Target, MD-2-related lipid-recognition domain-containing protein from Spodoptera: MLRVVAYVCALLALAHGQTTNVQSCTFHNGPLPINTYIEGCVNPPCVFPLRQDPVINIKFRAPHAVQRMTSFATAFLFVAIPYPLGEAAQTCNYLANSSCPLDEGEVVQYSLNMFIESTIPAGVSLPIEFRIVDDNNNALVCLRVPITTAAPLSSDMLAGSASGV

Starting nanobody, numbered sequentially along the chain: QLQLVESGGGLVQAGGSLRLSCTASGSIYRMGWFRQGPGKEREFVASIDVRDGETYYVDSVKGRFTISRDNAKNTLYLQMNSLKSEDTAVYYCAAFHLGRDSQGWHWGKGTRVTVSS

The two are predicted to dock like this:
């Protein structure tokens, strides 16, 4: 009994260390991914410092054979505003663990960074929806995450993140 | 300036082993190996996260290939065991870069591996 409980607790701790608590999409359609990890963020709102490139990792299962995919981001600031992902919108080129075409049931990790323009004010709070679609406009993934922009981080803060202030 | 230099390719009998290595520099989030067989598109083989060491493998190499990294030397390895003729390809060291000036997979020159039956 005690060994089983300790083993289960260790497994749960590992699961929590690499997960962002994202929401189901409300504007777009599509299933939640298996896992989302926006680096530095466990509980939204996720802090996106200006002039930084937050790293976003999305793990999902291909529900059918997929030849090509396209990724989209949409920011919601009173209205739906598309946020361009540039080359990272070509999802197949940004897979950490596979290459297209994908087989049905294949689990893949899509990794990108999203540059935050320095002209955007710090302290802006808004939800973003990320989605991935195939060539037939089937929604493979959709997730919604609240974010807040913040002042740029210094290199000293990044180096000493565990040491405190 | 990302630089990727592979070594360790060659001719080997089926069932044999080879170890590929690659040195890299710069801001890197993930390193990996891709391969391109005759008349085929380049395909993913294996990758490793630079920070936490998480690994992925394509199904066709699981249990036979092992990716590893020496953090002190900034050197990537691919240990290839139980080689098969279908493993014949040019193997590319790859670095996944997530910087502002450069994103996505970047490739080395490749090293040829030939598995004779």
């Amino acid at each position: 009994m005690l060994r089983v409980v300790a083993y289960v607790c260790a497994l749960l701790a590992l699961a929590h260390g690499q997960t962002t608590n994202v929401q189901s999409c409300t504007f777009h359609n599509g299933p939640l991914p298996i896992n989302t990890y926006i680096e530095g963020c466990v509980n939204p709102p996720c802090v996106f410092p200006l002039r930084q490139d937050p790293v976003i990792n999305i793990k999902f299962r291909a529900p059918h054979a997929v030849q090509r995919m396209t990724s989209f981001a949409t920011a919601f600031l009173f209205v739906a505003i598309p946020y361009p992902l540039g080359e990272a919108a070509q999802t197949c080129n940004y897979l950490a663990n596979s290459s297209c075409p994908l087989d049905e049931g294949e689990v893949v990790q899509y990794s990108l960074n999203m540059f935050i323009e320095s002209t955007i004010p710090a302290g802006v709070s808004l939800p973003i929806e990320f989605r991935i679609v195939d060539d037939n406009n089937n929604a493979l993934v959709c997730l919604r995450v609240p974010i807040t922009t913040a002042a740029p981080l210094s290199s000293d803060m990044l180096a000493g993140s565990a040491s405190g202030v | 300036q990302l630089q990727l230099v592979e070594s360790g390719g060659g001719l080997v009998q089926a069932g044999g082993s080879l170890r590929l290595s690659c040195t890299a520099s710069g801001s890197i989030y993930r390193m990996g190996w891709f391969r391109q067989g005759p008349g085929k598109e380049r395909e993913f083989v294996a990758s490793i996260d630079v920070r936490d060491g998480e690994t992925y493998y394509v199904d066709s190499v699981k249990g036979r290939f092992t990716i590893s990294r020496d953090n002190a030397k900034n050197t990537l390895y691919l240990q290839m065991n139980s080689l098969k003729s279908e493993d014949t390809a040019v193997y590319y060291c790859a670095a996944f870069h997530l910087g502002r000036d450069s994103q996505g997979w970047h490739w080395g020159k490749g090293t040829r591996v030939t598995v004779s039956s």

Every structure, gain, loss and neutral result below is computed rather than measured.

## Trial 1: Q103K

Q103K greatly improves predicted binding and becomes the template. Binder Gln103 lies against target Tyr94 and Asn113, hydrogen bonding to the latter, whereas lysine rests on the target's helical Glu87. Binder Gly99 and Ser102 gain backbone hydrogen bonds to target Asn113 and Tyr94, while binder Leu98 and Arg100 lose hydrogen bonds. In this background, the rearranged loop may matter more than the new charge.

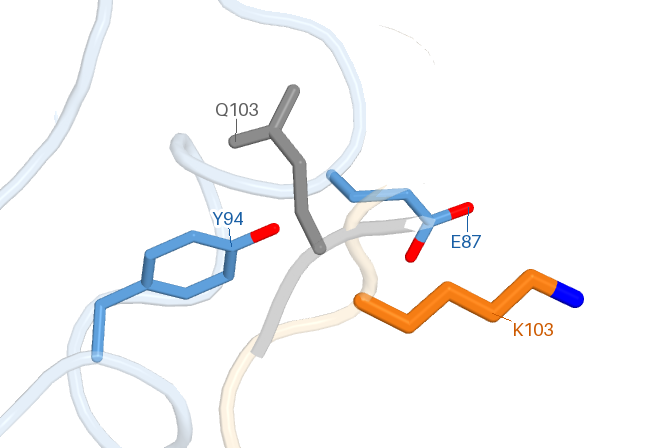
Q103K near target Glu87 and Tyr94 (blue), with the old binder laid onto the new pose, the old side chain gray and the new one orange. The close-ups each come from a single predicted structure, whose polar contacts are dashed; a bond that most other predictions lack is treated as absent in the text.

## Trial 2: I28A and R51K

With I28A and R51K together, predicted binding is stronger, and both are carried forward. Binder position 28 has no lasting target contact before or after, and position 51 loses its salt bridge to target Glu39. Binder Lys103 and Trp105 both gain contact with target Asn93, which may help, but neither mutation can be credited alone.

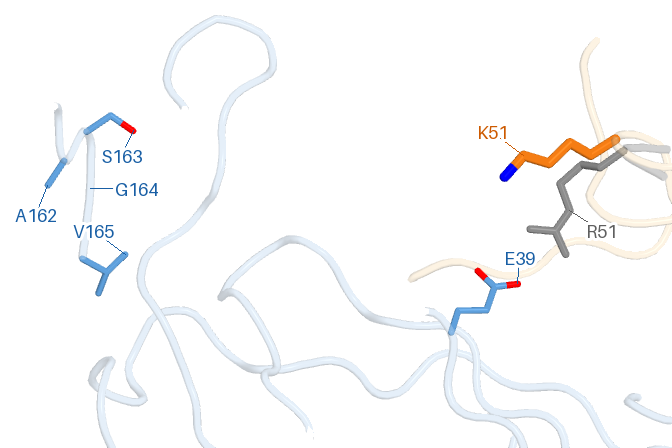
R51K with target Glu39 and the stretch from Ala162 to Val165.

## Trial 3: R30F

The R30F variant is predicted to bind far more weakly, so the template stays. Binder Arg30 sits against Ala96 in a target loop, and with phenylalanine the complex cannot be placed reliably. A rigid ring may fit poorly where a flexible, charged chain lies.

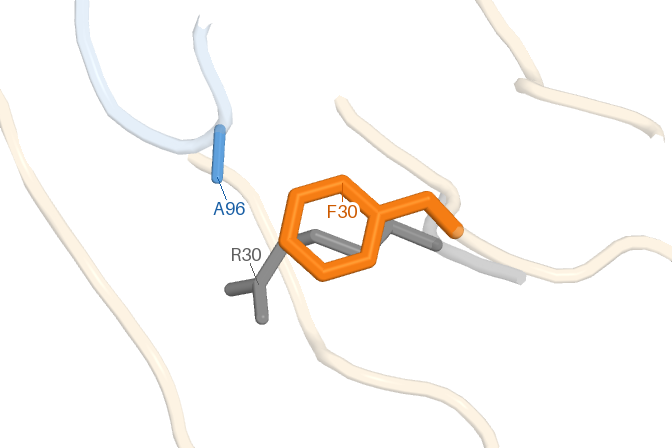
R30F beside target Ala96, with the variant laid onto the template's pose.

## Trial 4: F96L

F96L has a positive predicted effect and joins the template. Binder Phe96 touches target Tyr94 and Ser111, while leucine keeps only Tyr94. The pose shifts: binder Tyr29 trades its hydrogen bond to target Glu39 for one to the Ser111 backbone, and settles against Ser111 and Asn113. Binder Phe44 and Leu98 lose contacts with target Ser99 and Val55, respectively. The smaller side chain plausibly lets Tyr29 reach the target strand.

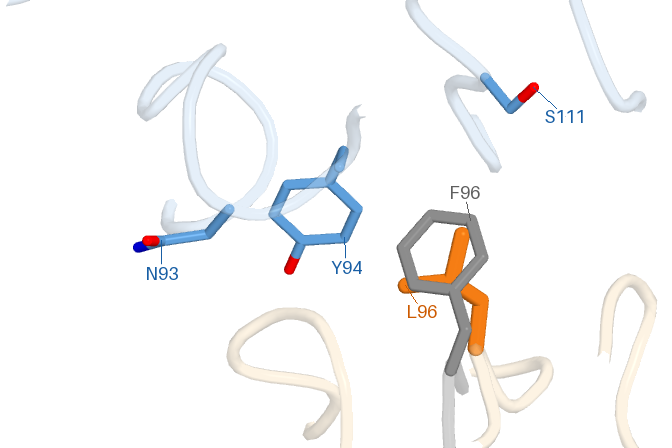
F96L among target Asn93, Tyr94 and Ser111.

## Trial 5: E54S

Predicted binding is unchanged by E54S, which is not kept. Binder Glu54 only grazes target Gln109, and serine makes no persistent contact, so this position appears to contribute little.

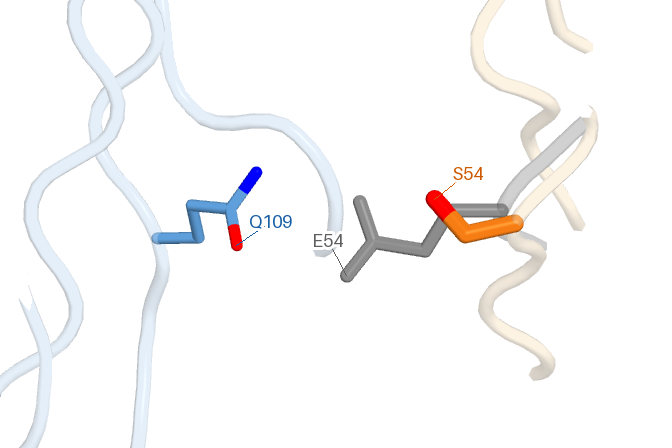
E54S near target Gln109.

## Trial 6: G104Q

G104Q sharply reduces predicted binding and is dropped. Binder Gly104 makes a backbone hydrogen bond to target Tyr94, while the glutamine variant yields no trustworthy arrangement of the complex. The loop may need glycine's small size or backbone freedom to approach this closely.

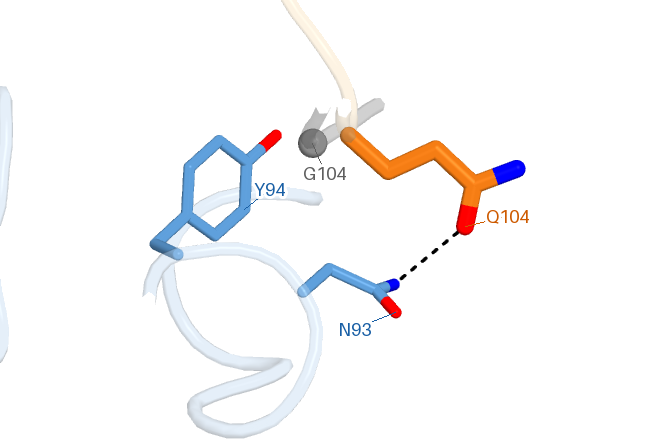
G104Q with target Asn93 and Tyr94.

## Trial 7: Y29F

Predicted binding is weaker with Y29F, and the template keeps tyrosine. Phenylalanine still lies against target Val55, Ser111 and Asn113, but the hydrogen bond to the Ser111 backbone is gone. Since the two side chains differ only by a hydroxyl, that bond is the likely source of the difference.

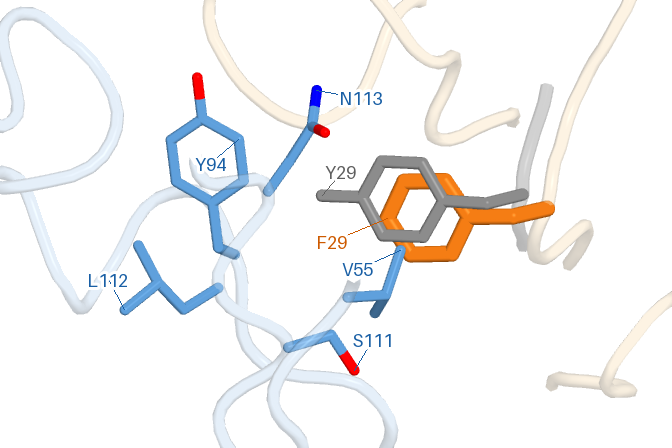
Y29F among target Val55, Tyr94, Ser111, Leu112 and Asn113.

## Trial 8: L96I and R100Y

Combining L96I with R100Y has a large negative predicted effect, and neither is kept. Binder Ile96 still meets target Tyr94. Binder Tyr100 loses arginine's salt bridge to target Glu117 and only brushes Asp53 and Phe115. Binder Tyr29 also loses its hydrogen bond and its contacts with target Val55 and Asn113. Isoleucine branches close to the backbone and might displace Tyr29, although this pair alone cannot assign the cause.

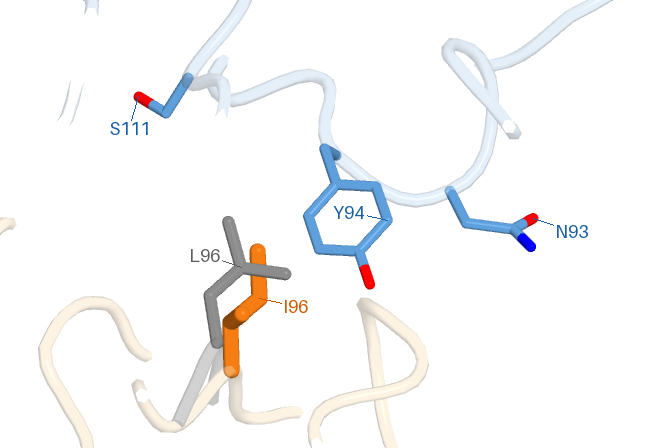
L96I with target Asn93, Tyr94 and Ser111.

## Trial 9: G99H

G99H leaves predicted binding about the same, and the template stands. The backbone hydrogen bond from binder Gly99 to target Asn113 disappears, as does the salt bridge from binder Arg100 to target Glu117. Histidine finds no stable partner in exchange, suggesting that both interactions are dispensable.

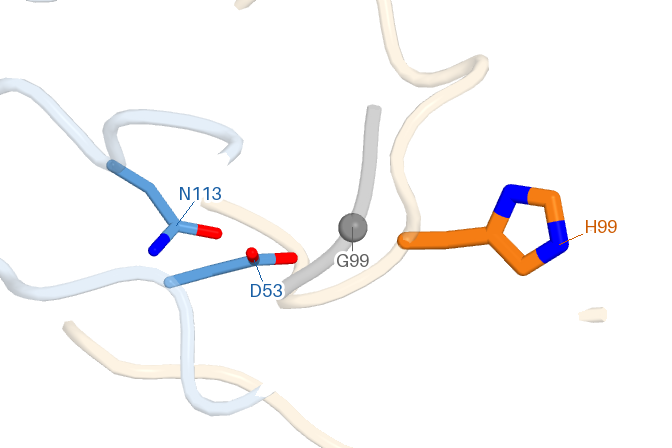
G99H near target Asp53 and Asn113.

## Trial 10: R100K

The predicted effect of R100K is neutral, so binder Arg100 stays. Lysine keeps the contact with target Phe115 but not the salt bridge to Glu117. An ion pair open to water often contributes little, which may be the case here.

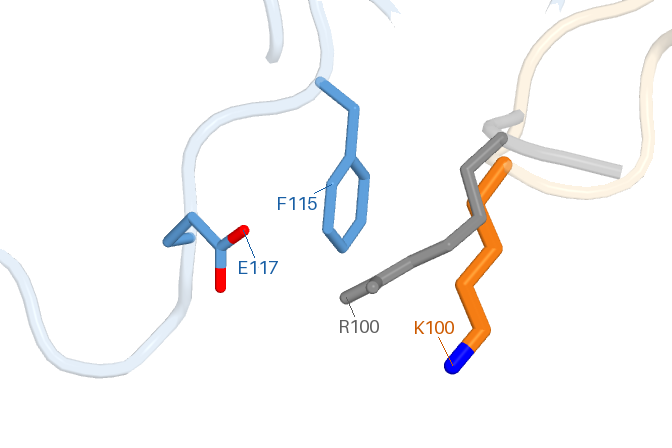
R100K beside target Phe115 and Glu117.

## Trial 11: K103Q

Predicted binding is essentially unchanged by K103Q, and the template retains lysine. Both side chains rest on target Glu87, and binder Tyr29 adds a contact with target Leu112. This reverses the mutation of trial 1 without undoing its gain. Glutamine does not return to its original partners, so the intervening mutations may now hold the loop in place without the charge.

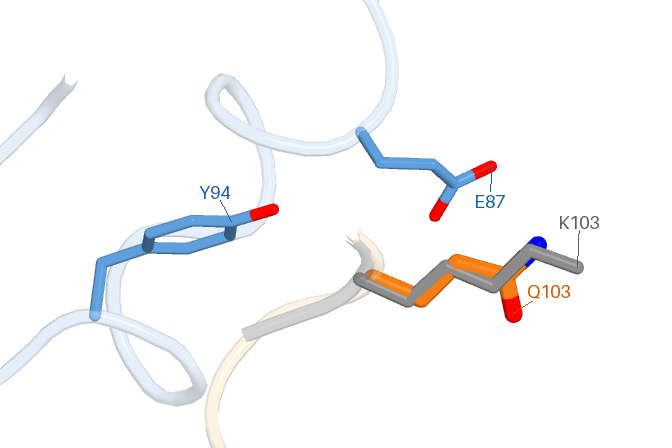
K103Q with target Glu87 and Tyr94.

## Trial 12: D52T and K103Q

The variant carrying D52T and K103Q is predicted to bind about as tightly as the template and is not adopted. Binder Thr52 loses aspartate's hydrogen bond to target Gln18, while binder Gln103 stays against target Glu87. The salt bridge of binder Arg100 is lost again, with no evident cost.

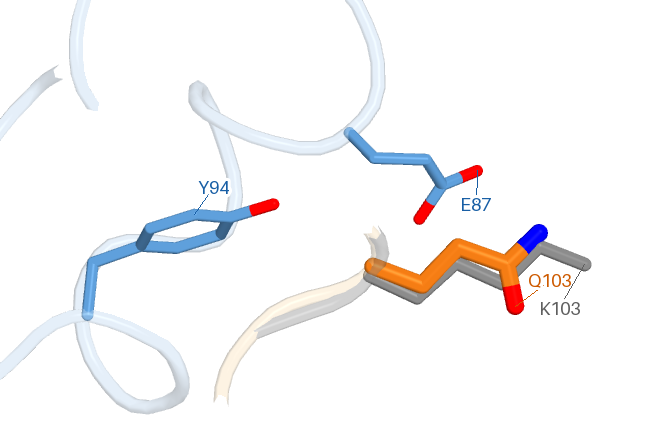
K103Q in the double mutant, near target Glu87 and Tyr94.

## Trial 13: K51R and G99P

K51R with G99P makes predicted binding much weaker, and the pair is dropped. In the current template, binder Lys51 does form a salt bridge with target Glu39, and arginine preserves it. Binder Pro99 loses the backbone hydrogen bond to target Asn113 and meets Ala88 and Tyr94 instead. Losing that bond is tolerated with histidine, so a loop distorted by proline is a likelier explanation, though neither mutation is isolated here.

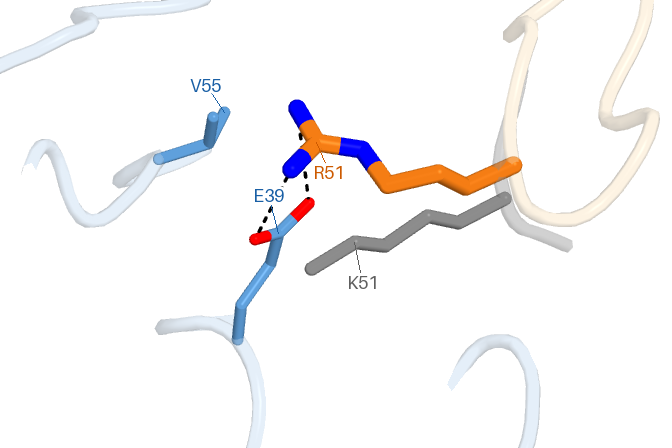
K51R beside target Glu39 and Val55.

## Trial 14: R30L and G99S

Together, R30L and G99S greatly reduce predicted binding, leaving the template as it is. Binder Arg30 and Gly99 contact target Ala96 and Asn113, but the variant's pose is too uncertain for a comparison. The resemblance to R30F points toward the loss of arginine, without excluding a role for serine.

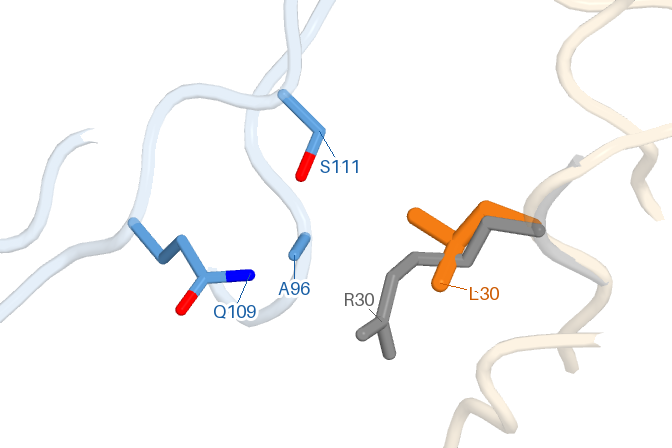
R30L near target Ala96, Gln109 and Ser111, with the variant laid onto the template's pose.

## Trial 15: G99R

With G99R, predicted binding holds level, and glycine is retained. Binder Arg99 has no consistent target contact and lacks the backbone bond to target Asn113. Binder Arg100 moves its salt bridge from target Glu117 to Asp53. As with histidine, there seems to be room for bulk but no reward for it.

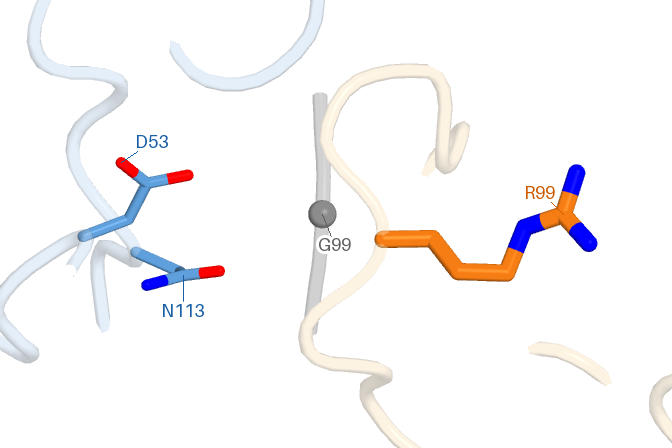
G99R with target Asp53 and Asn113.

## Trial 16: R100Y

R100Y alone has a neutral predicted effect and is not kept. Tyrosine lies against target Phe115 and gives up the salt bridge to Glu117. The large loss in trial 8 therefore seems to come from L96I, either alone or in combination with R100Y.

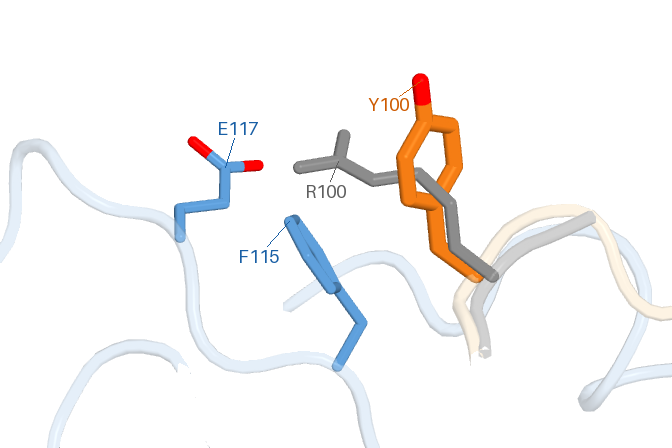
R100Y beside target Phe115 and Glu117.

## Trial 17: S102R

S102R makes no appreciable difference to predicted binding, so binder Ser102 stays. Both residues hydrogen bond to target Tyr94 through the backbone, which probably explains why the side chain matters little.

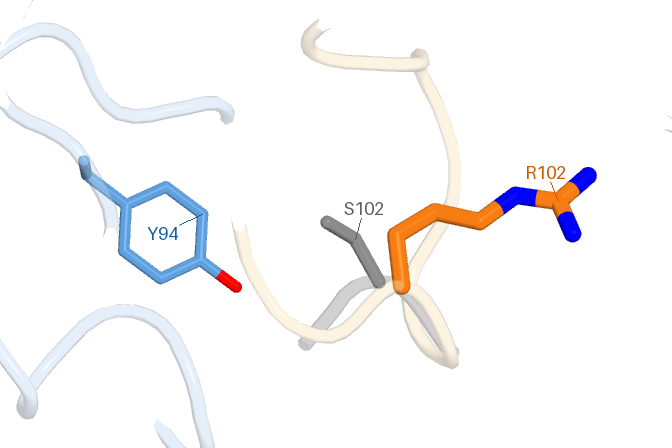
S102R next to target Tyr94.

## Trial 18: D52T

Predicted binding is unchanged with D52T alone, and the template stands. Threonine loses the hydrogen bond to target Gln18 and only skims Gln18 and Tyr37, while binder Glu54 gains a hydrogen bond to target Gln109. As in trial 12, binder Asp52 appears replaceable.

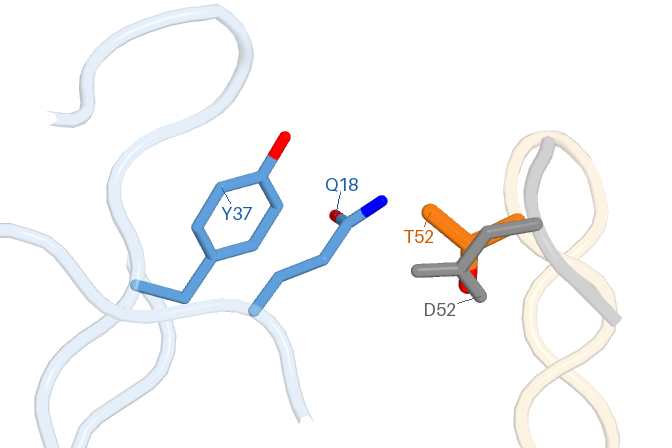
D52T near target Gln18 and Tyr37.

## The final design

The best design is the template from trial 4, carrying I28A, R51K, F96L and Q103K. It is predicted to bind far more tightly than the start, and its interface is modelled with confidence.

Final sequence: QLQLVESGGGLVQAGGSLRLSCTASGSAYRMGWFRQGPGKEREFVASIDVKDGETYYVDSVKGRFTISRDNAKNTLYLQMNSLKSEDTAVYYCAALHLGRDSKGWHWGKGTRVTVSS

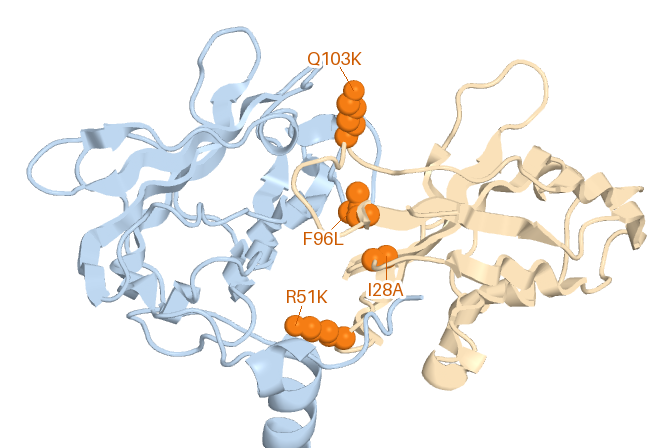
The final complex, with the target pale blue, the binder pale orange and the side chains that differ from the start as orange spheres.

## What this target wants

The predictions favor a binder that fits closely along the target's Asn93 to Ser98 segment and its Gln109 to Asn113 strand. On the binder, they favor tyrosine at 29, with a hydroxyl that reaches the target backbone, along with arginine at 30, leucine at 96 and glycine at 104. Binder Phe44, Ser47, Tyr56 and Trp105 add aromatic packing and hydrogen bonds along the same segment, though no trial varies them.

Individual charges at several other binder positions seem less important. Position 100 accepts arginine, lysine or tyrosine against target Phe115. Lysine at binder position 103 is strongly favored in the starting background, but glutamine matches it in the final one. Binder positions 52, 54 and 102 tolerate the replacements tried, and 99 accepts histidine or arginine.

The predictions argue against removing the binder's Tyr29 hydroxyl, or placing phenylalanine at 30 or 96 or glutamine at 104. Leucine at 30, isoleucine at 96 and proline at 99 are also suspect, although each appears only alongside another mutation.